User: The target is the bacterial growth inhibitor PemK.

Target sequence: MKKDIKRNSIVFVKNPFPGSAGSHIMQGDHYAVVCQNNMGNRYSDSVIICYITSKVKRLDIRTNVPIQWYAGLDYKPAMIKCGQIMTIDRDDIIEVVDTLRPEDEIRFNLGLKVSLDLKDNIFS

Starting minibinder: DEDEELYLKGDNDDGEPTPSQRKVTALVFLYLAAGDLQAEVIALAERQLSPAEFKMFKRITAFWGKAQ

Folding the sequences together gives this model.
């Protein structure tokens, strides 16, 4: 059955780089947030995500977005690493476990704007 | 520049949080969930944290508290 993957879905993802020792990229199966638009989520074989870590520190870094109280994350505090954006195969998404609440989407969008240097010109 | 230093430092740090980082993080999450009680959480954080930790707490909550 095709998973219902949308922007702001919290997903559990199969390790995209199995067997990579010494990598600075996160290893193993991980949670992530979908940042791809919903036309892409509906029609593409690939999905764009940001990794989530339970190792919460350095929330002073503006790309480390604090989130908490998600049933899909076992209610544990976490942070979205907007500096770790990846395109993955849709088939590597094991499960959709939750979705970002509106207040966390606002912070997520801010973290992405900082990470990708997206500036509001005359539309800010 | 202070903002540049904060952004560039620690982005690739994959180690476990220190006890100090855990204390600051716990109080930040309490603050973000506190609603009308945010002032009380600031007072608690000032009592519980060292001056350096409290400076970091204020920096974090000033940024993420406004992003709502």
């Amino acid at each position: 059955m095709k998973k219902d993957i949308k922007r702001n879905s919290i997903v559990f993802v199969k390790n995209p780089f199995p067997g990579s020792a010494g990598s600075h990229i996160m290893q193993g199966d991980h949670y992530a947030v979908v940042c791809q638009n919903n036309m892409g989520n509906r029609y593409s074989d690939s999905v764009i995500i940001c990794y989530i870590t339970s190792k919460v520190k350095r929330l002073d870094i503006r790309t480390n977005v604090p989130i908490q109280w998600y049933a899909g994350l076992d209610y544990k505090p976490a942070m979205i690493k907007c500096g770790q954006i990846m395109t993955i195969d849709r088939d590597d998404i094991i499960e959709v476990v939750d979705t970002l609440r509106p207040e966390d989407e606002i912070r997520f969008n801010l973290g992405l704007k900082v990470s990708l240097d997206l500036k509001d010109n005359i539309f800010s | 520049d202070e903002d540049e230093e904060l952004y560039l430092k620690g982005d690739n740090d994959d180690g476990e949080p220190t006890p100090s980082q855990r204390k600051v993080t716990a109080l930040v999450f309490l603050y973000l969930a506190a609603g009308d009680l945010q002032a009380e959480v600031i007072a608690l954080a000032e009592r519980q944290l060292s001056p350096a930790e409290f400076k970091m707490f204020k920096r974090i909550t000033a940024f993420w508290g406004k992003a709502q």

Model: Every structure and effect on binding discussed here is predicted by computation, not measured.

User: Assume the binder has tyrosine in place of Phe29 and arginine in place of Trp64. Is binding predicted to drop?

Model: Yes, it's predicted to drop, so the start remains the reference, the best design so far. The binder's Trp64 lies against target Arg62, Val65, Pro66 and Arg107. Of these, arginine keeps only Pro66, though it hydrogen-bonds to the target backbone. Tyr29 gives up target Ile67 and bonds to the backbone of Ala78. Losing the broad tryptophan ring is the likelier cause, but the edits aren't separated.

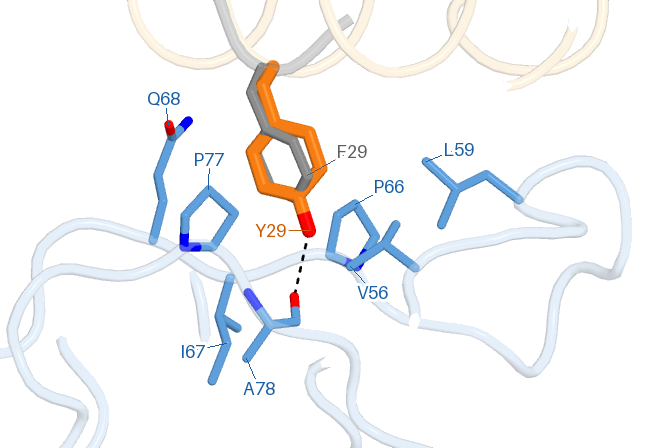
Tyrosine (orange) in place of binder Phe29 (gray), with target residues including Ile67 and Ala78 in blue. The close-ups each come from a single predicted structure, whose polar contacts are dashed; the description keeps to bonds found in a majority of the models.

User: Do glutamate in place of Gly15 and aspartate in place of Leu32 reduce the binder's affinity?

Model: No, predicted affinity seems steady, and the reference stays. Binder position 15 holds target Lys57 through a backbone hydrogen bond, which glutamate preserves. In helix 2, Asp32 trades leucine's nonpolar contact with target Pro66 for a salt bridge to Arg107, and the pose shifts. The gain may offset the loss.

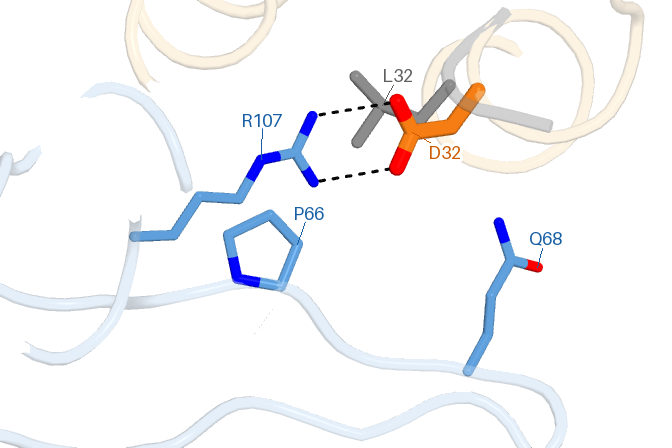
Aspartate in place of binder Leu32, with target Pro66, Gln68 and Arg107.

User: Is the design with leucine in place of Glu53 and isoleucine in place of Met56 an upgrade or a downgrade?

Model: A predicted upgrade, and it becomes the reference. The contacts of these helix 4 residues don't explain why: position 53 has no stable partner either way, and Ile56 only grazes target Asp60, where methionine rests against it. Any benefit may be indirect, since binder Tyr7 now meets target Arg58 and hydrogen-bonds to Asp60.

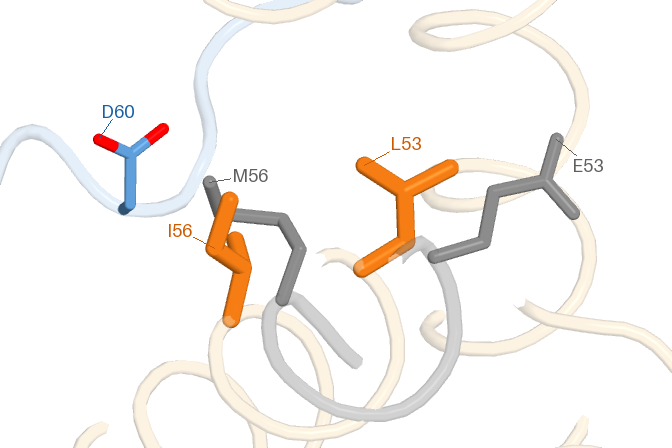
Isoleucine in place of binder Met56 and leucine in place of Glu53, with target Asp60.

User: Do leucine in place of Phe29 and tyrosine in place of Phe63 weaken the interaction?

Model: No, the modelled interaction tightens, and both edits carry forward. Leu29 keeps target Gln68 and Pro77 but loses Val56 and Pro66, while Tyr63 keeps target Arg62 but loses Leu110. Those losses hardly suggest a gain. A new hydrogen bond from binder Thr25 to the backbone of target Val56 may help, but neither edit can be credited alone.

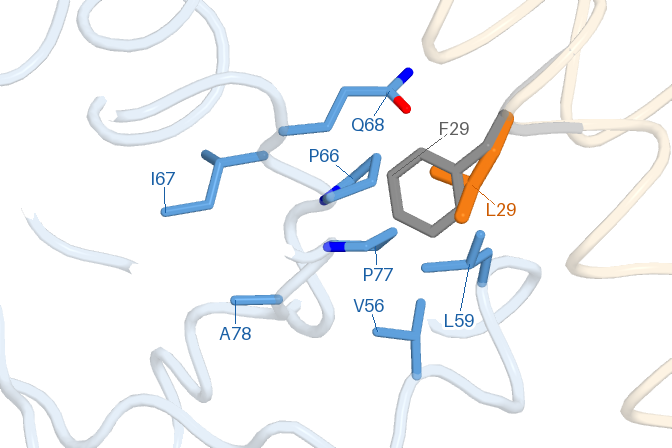
Leucine in place of binder Phe29, with target Val56, Pro66, Gln68 and Pro77.

User: Is tryptophan in place of Asp14, with aspartate in place of Trp64, neutral for binding?

Model: No, it's predicted to be detrimental. Asp64 forms a salt bridge with target Arg107 but gives up the ring's packing and its hydrogen bond to the backbone of target Leu59. In the binder's loop, Trp14 exchanges a hydrogen bond to target Thr53 for contacts with Met26 and Lys55. A small charged group probably can't replace a large ring at position 64. Neither edit is kept.

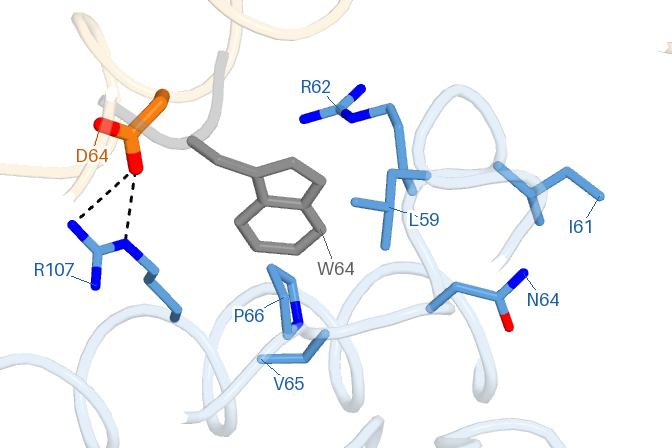
Aspartate in place of binder Trp64, with target Leu59, Arg62, Val65, Pro66 and Arg107.

User: Assume methionine in place of Gln21 and glutamate in place of Ile60. Is binding predicted to drop?

Model: Yes, it's predicted to drop sharply, with no reliable placement of the binder. In the reference, which stands, Gln21 leans on target Lys57, and Ile60 on target Leu59 and Asp60. Glutamate would put a negative charge beside both a hydrophobic side chain and another acid, a plausible cause, though Met21 may contribute.

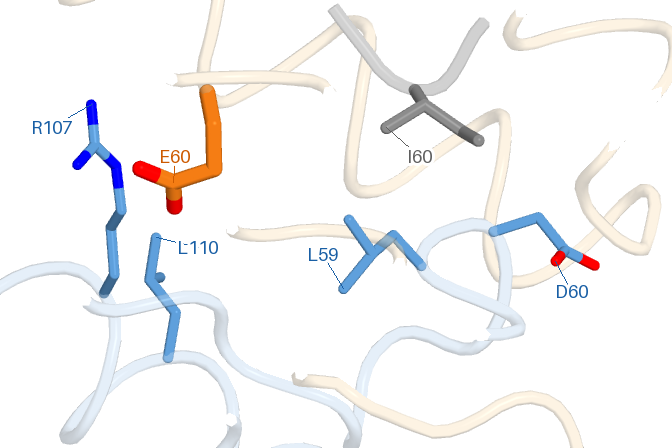
Glutamate in place of binder Ile60, overlaid on the reference pose, with target Leu59 and Asp60.

User: Do aspartate in place of Val28 and phenylalanine in place of Tyr63 reduce affinity?

Model: Yes, predicted affinity falls a long way, and both edits are dropped. The complex is too uncertain to read new contacts from. In the reference, Val28 touches target Leu59 and Tyr63 touches target Arg62. Earlier designs dock with Phe63, so suspicion falls on placing a carboxylate against the target's leucine.

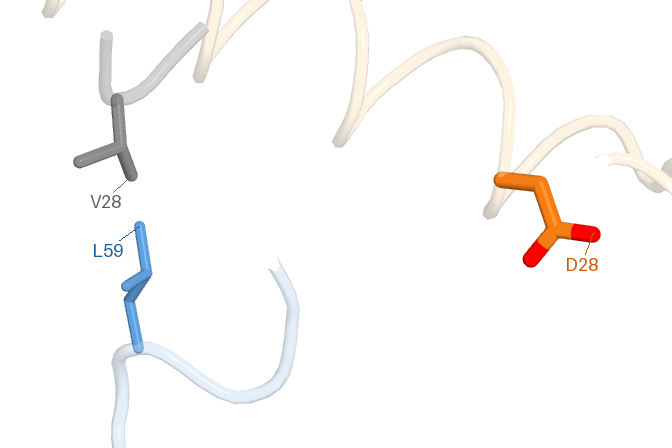
Aspartate in place of binder Val28, overlaid on the reference pose, with target Leu59.

User: Is glutamate in place of Asp14, with glycine in place of Leu32, an upgrade or a downgrade?

Model: A predicted downgrade, so the reference holds. Glu14 loses the hydrogen bond to target Thr53 and only brushes Lys55 and Lys57. Glycine has no side chain to cover target Pro66 and may loosen helix 2. The binder's Asp13 also loses its salt bridge to target Lys57, and its Trp64 the bond to target Leu59. Either edit could be responsible.

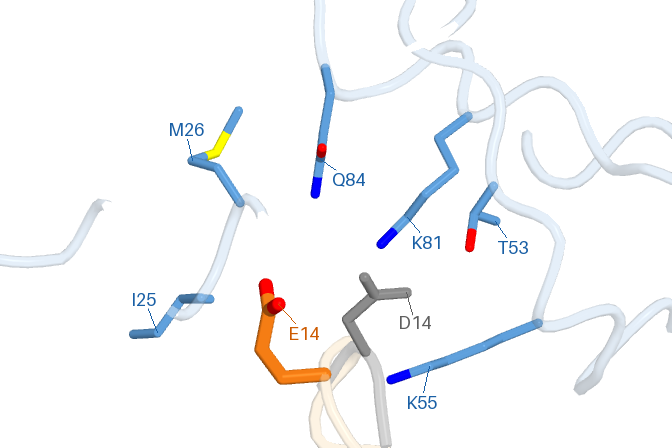
Glutamate in place of binder Asp14, with target Met26, Thr53 and Lys55.

User: Are aspartate in place of Glu16 and phenylalanine in place of Lys66 neutral as far as binding goes?

Model: Yes, neutral in the prediction, and they aren't carried forward. The shorter Asp16 retains the salt bridge to target Lys55 but no longer lies along it. Phe66 reaches target Ile106, Arg107 and Leu110, where lysine has no lasting contact. The effects may cancel, or both may be small.

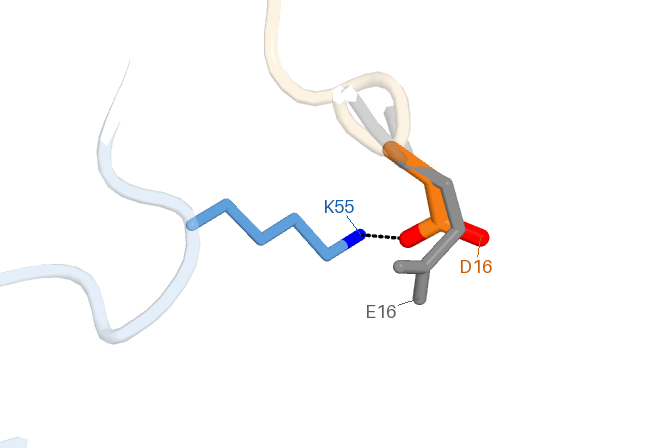
Aspartate in place of binder Glu16, with target Lys55.

User: Do glutamine in place of Tyr7 and methionine in place of the binder's Gln68 weaken the interaction?

Model: Yes, they weaken the modelled interaction, and the reference is unchanged. Tyr7, in helix 1, rests against target Arg58 and Asp60 and hydrogen-bonds to the latter, while glutamine holds neither. At the binder's tail, Met68 loses target Ile106 and just skims Glu103. The tyrosine's ring and reach probably matter, although the tail may share the blame.

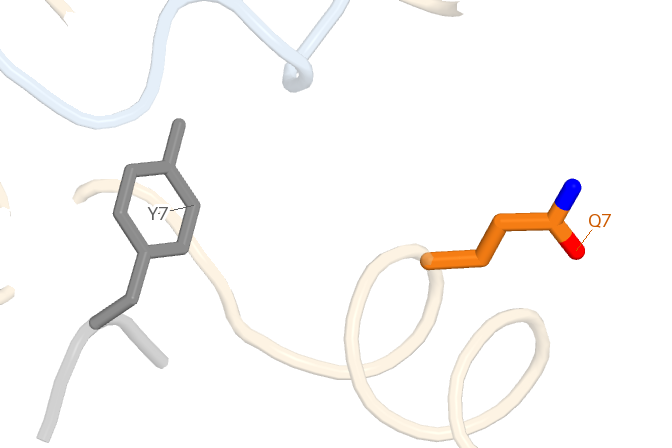
Glutamine in place of binder Tyr7, with the old binder overlaid on the new pose and no target residue near enough to draw.

User: Assume aspartate in place of Leu6 and phenylalanine in place of Leu29. Is binding predicted to drop?

Model: No, it's predicted to rise, making this the reference. The restored Phe29 keeps target Gln68 and Pro77 and adds Val56, Leu59, Pro66 and Ile67, so the ring appears to fill this largely nonpolar patch better. Binder position 6 has no persistent contact before or after, but an indirect contribution from aspartate remains possible.

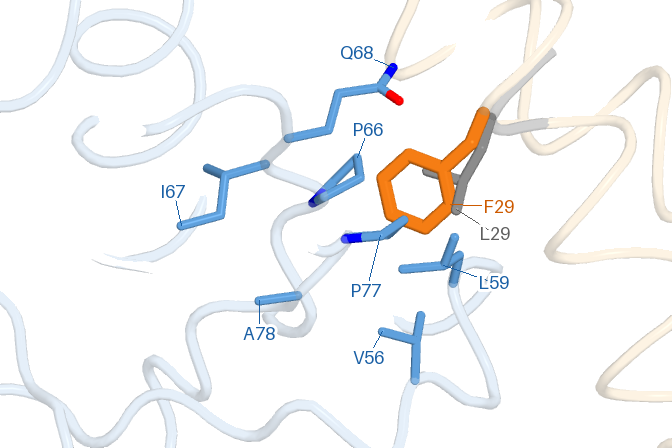
Phenylalanine in place of binder Leu29, with target Val56, Leu59, Pro66, Ile67 and Pro77.

User: Do proline in place of Asp14 and alanine in place of Leu32 reduce affinity?

Model: Yes, computed affinity seems to decrease, so neither stays. Pro14 keeps the backbone bond to target Lys55 but loses Met26. Ala32 leaves target Pro66 and scarcely reaches Gln68. As with glycine, a small residue at 32 may leave a gap, but both of those designs also alter Asp14.

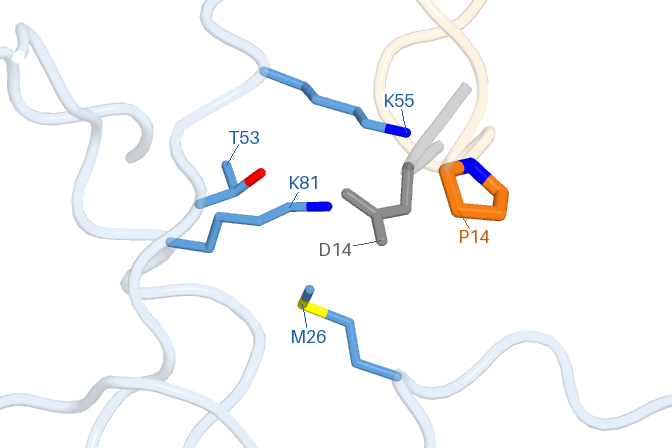
Proline in place of binder Asp14, with target Met26 and Lys55.

User: Is aspartate in place of Leu8, with threonine in place of Trp64, an upgrade or a downgrade?

Model: A large predicted downgrade, without a trustworthy binding arrangement, and the reference stands. Leu8 has only a glancing contact with target Arg58, whereas Trp64 spans target Leu59, Arg62, Val65, Pro66 and Arg107. Threonine is presumably too small for that role, in keeping with the setbacks of the other designs lacking this tryptophan.

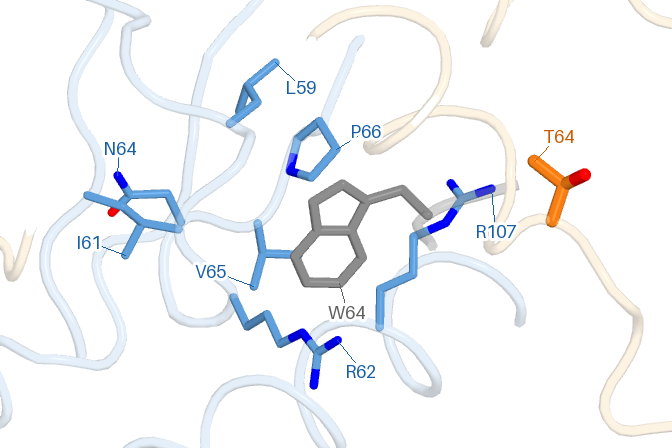
Threonine in place of binder Trp64, overlaid on the reference pose, with target Arg62, Val65, Pro66 and Arg107.

User: Do tyrosine in place of Gly10 and glutamate in place of Gly15 weaken the interaction?

Model: No, the predicted interaction is essentially unaffected, and the reference stays. Neither residue at position 10 settles against the target, and Glu15 again preserves the backbone bond to target Lys57. Binder Asn12 changes partners, from target Ile61, Asn64 and Lys81 to Lys57, suggesting that the loop can adjust.

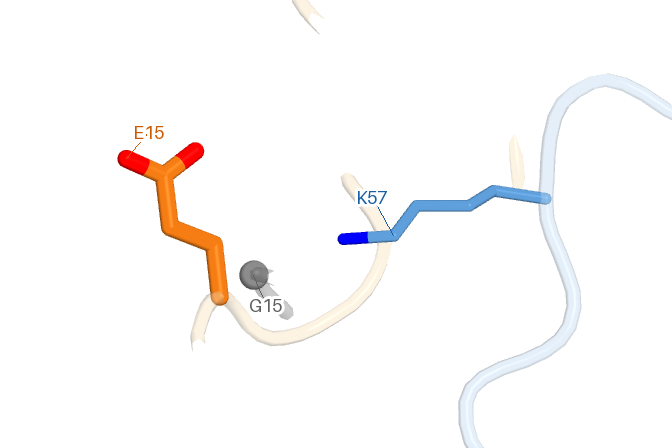
Glutamate in place of binder Gly15, with target Lys57.

User: Is glutamate in place of Gly15 neutral when paired with aspartate in place of Gln21?

Model: No, the pair is predicted to be detrimental and isn't kept. Both positions retain their contacts with target Lys57, so those offer no explanation. Elsewhere, binder Tyr7 loses target Asp60, and binder Asn12 loses target Ile61. Since Glu15 is tolerated in other designs, Asp21 is the likelier cause.

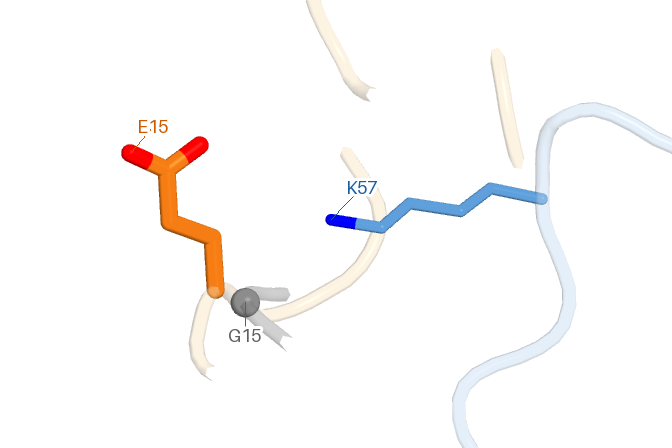
Glutamate in place of binder Gly15, beside target Lys57.

User: Assume serine in place of Thr25 and lysine in place of Glu40. Is binding predicted to drop?

Model: No, it's predicted to stay level, leaving the reference in place. Serine still touches target Val56, so threonine's methyl group seems dispensable. Position 40, in helix 3, doesn't consistently engage the target with either charge.

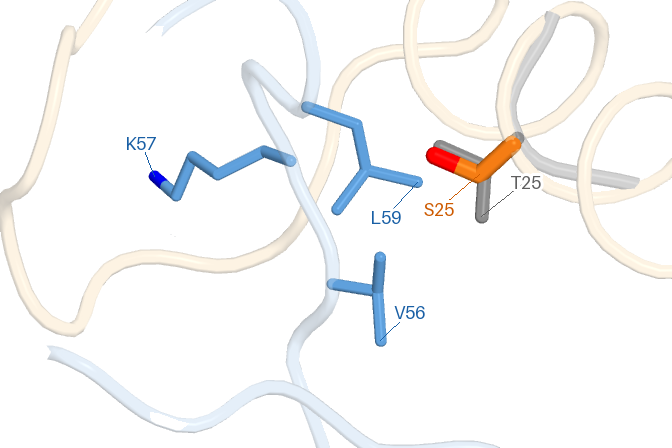
Serine in place of binder Thr25, with target Val56, Lys57 and Leu59.

User: Do leucine in place of Phe29 and proline in place of Lys66 reduce affinity?

Model: No, predicted affinity seems steady, and the reference holds. Leu29 retreats to target Gln68 and Pro77, while binder Thr25 regains its bond to the backbone of target Val56, perhaps compensating. The new proline replaces an unengaged lysine and merely grazes target Arg107. Phenylalanine's wider contact therefore isn't clearly an advantage by itself.

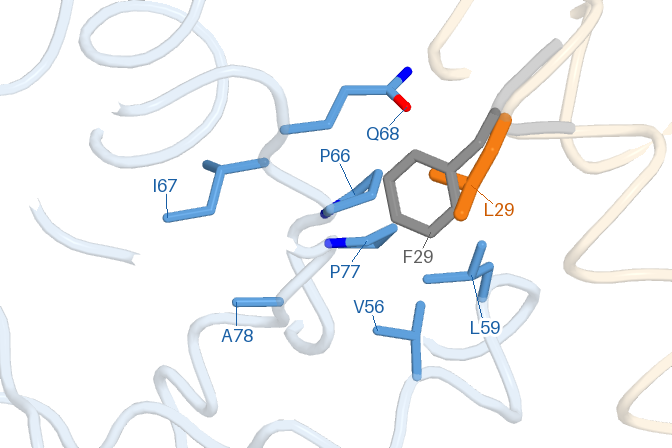
Leucine in place of binder Phe29, with target Val56, Gln68 and Pro77.

User: Which design comes out best, and what does this target want from a binder?

Model: The best has aspartate in place of Leu6, leucine in place of Glu53, isoleucine in place of Met56 and tyrosine in place of Phe63. It's predicted to bind far better than the start, with a confidently modelled interface.

Its sequence: DEDEEDYLKGDNDDGEPTPSQRKVTALVFLYLAAGDLQAEVIALAERQLSPALFKIFKRITAYWGKAQ

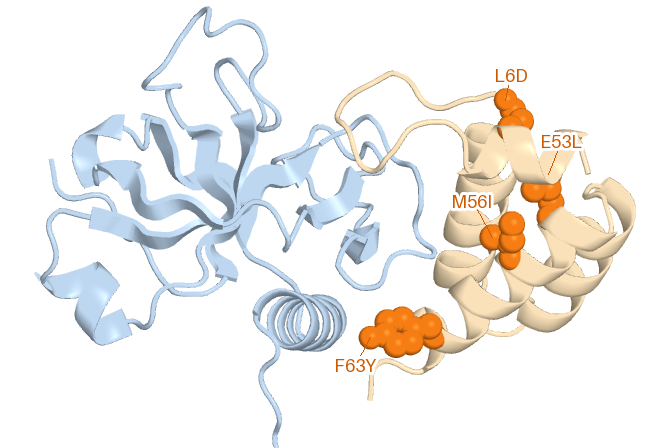
The whole complex, with the target pale blue, the binder pale orange and side chains that differ from the start as orange spheres.

Because the edits come in pairs, the preferences at each position are inferences. The predictions favor a hydrophobic centre on the binder: tryptophan at 64 against target Arg62, Val65, Pro66 and Arg107, nonpolar Val28 and Ile60 against target Leu59, and phenylalanine or leucine at 29 against target Gln68 and Pro77. Binder Leu32 covers target Pro66, though an aspartate there that pairs with target Arg107 seems tolerated.

Around that centre, they favor binder Tyr7 bonding to target Asp60, an aromatic ring at 63 beside target Arg62, Gln21 against target Lys57, and an acidic loop, with Asp13, Asp14 and an acid at 16, facing target Lys55 and Lys57.

They disfavor replacing the binder's Trp64, Tyr7 or Asp14, putting acids at 21, 28 or 60, and shrinking Leu32 to alanine or glycine. Although this face of the target is rich in lysine and arginine, negative charge is expected to suit the binder's loop much better than the positions covering target Leu59.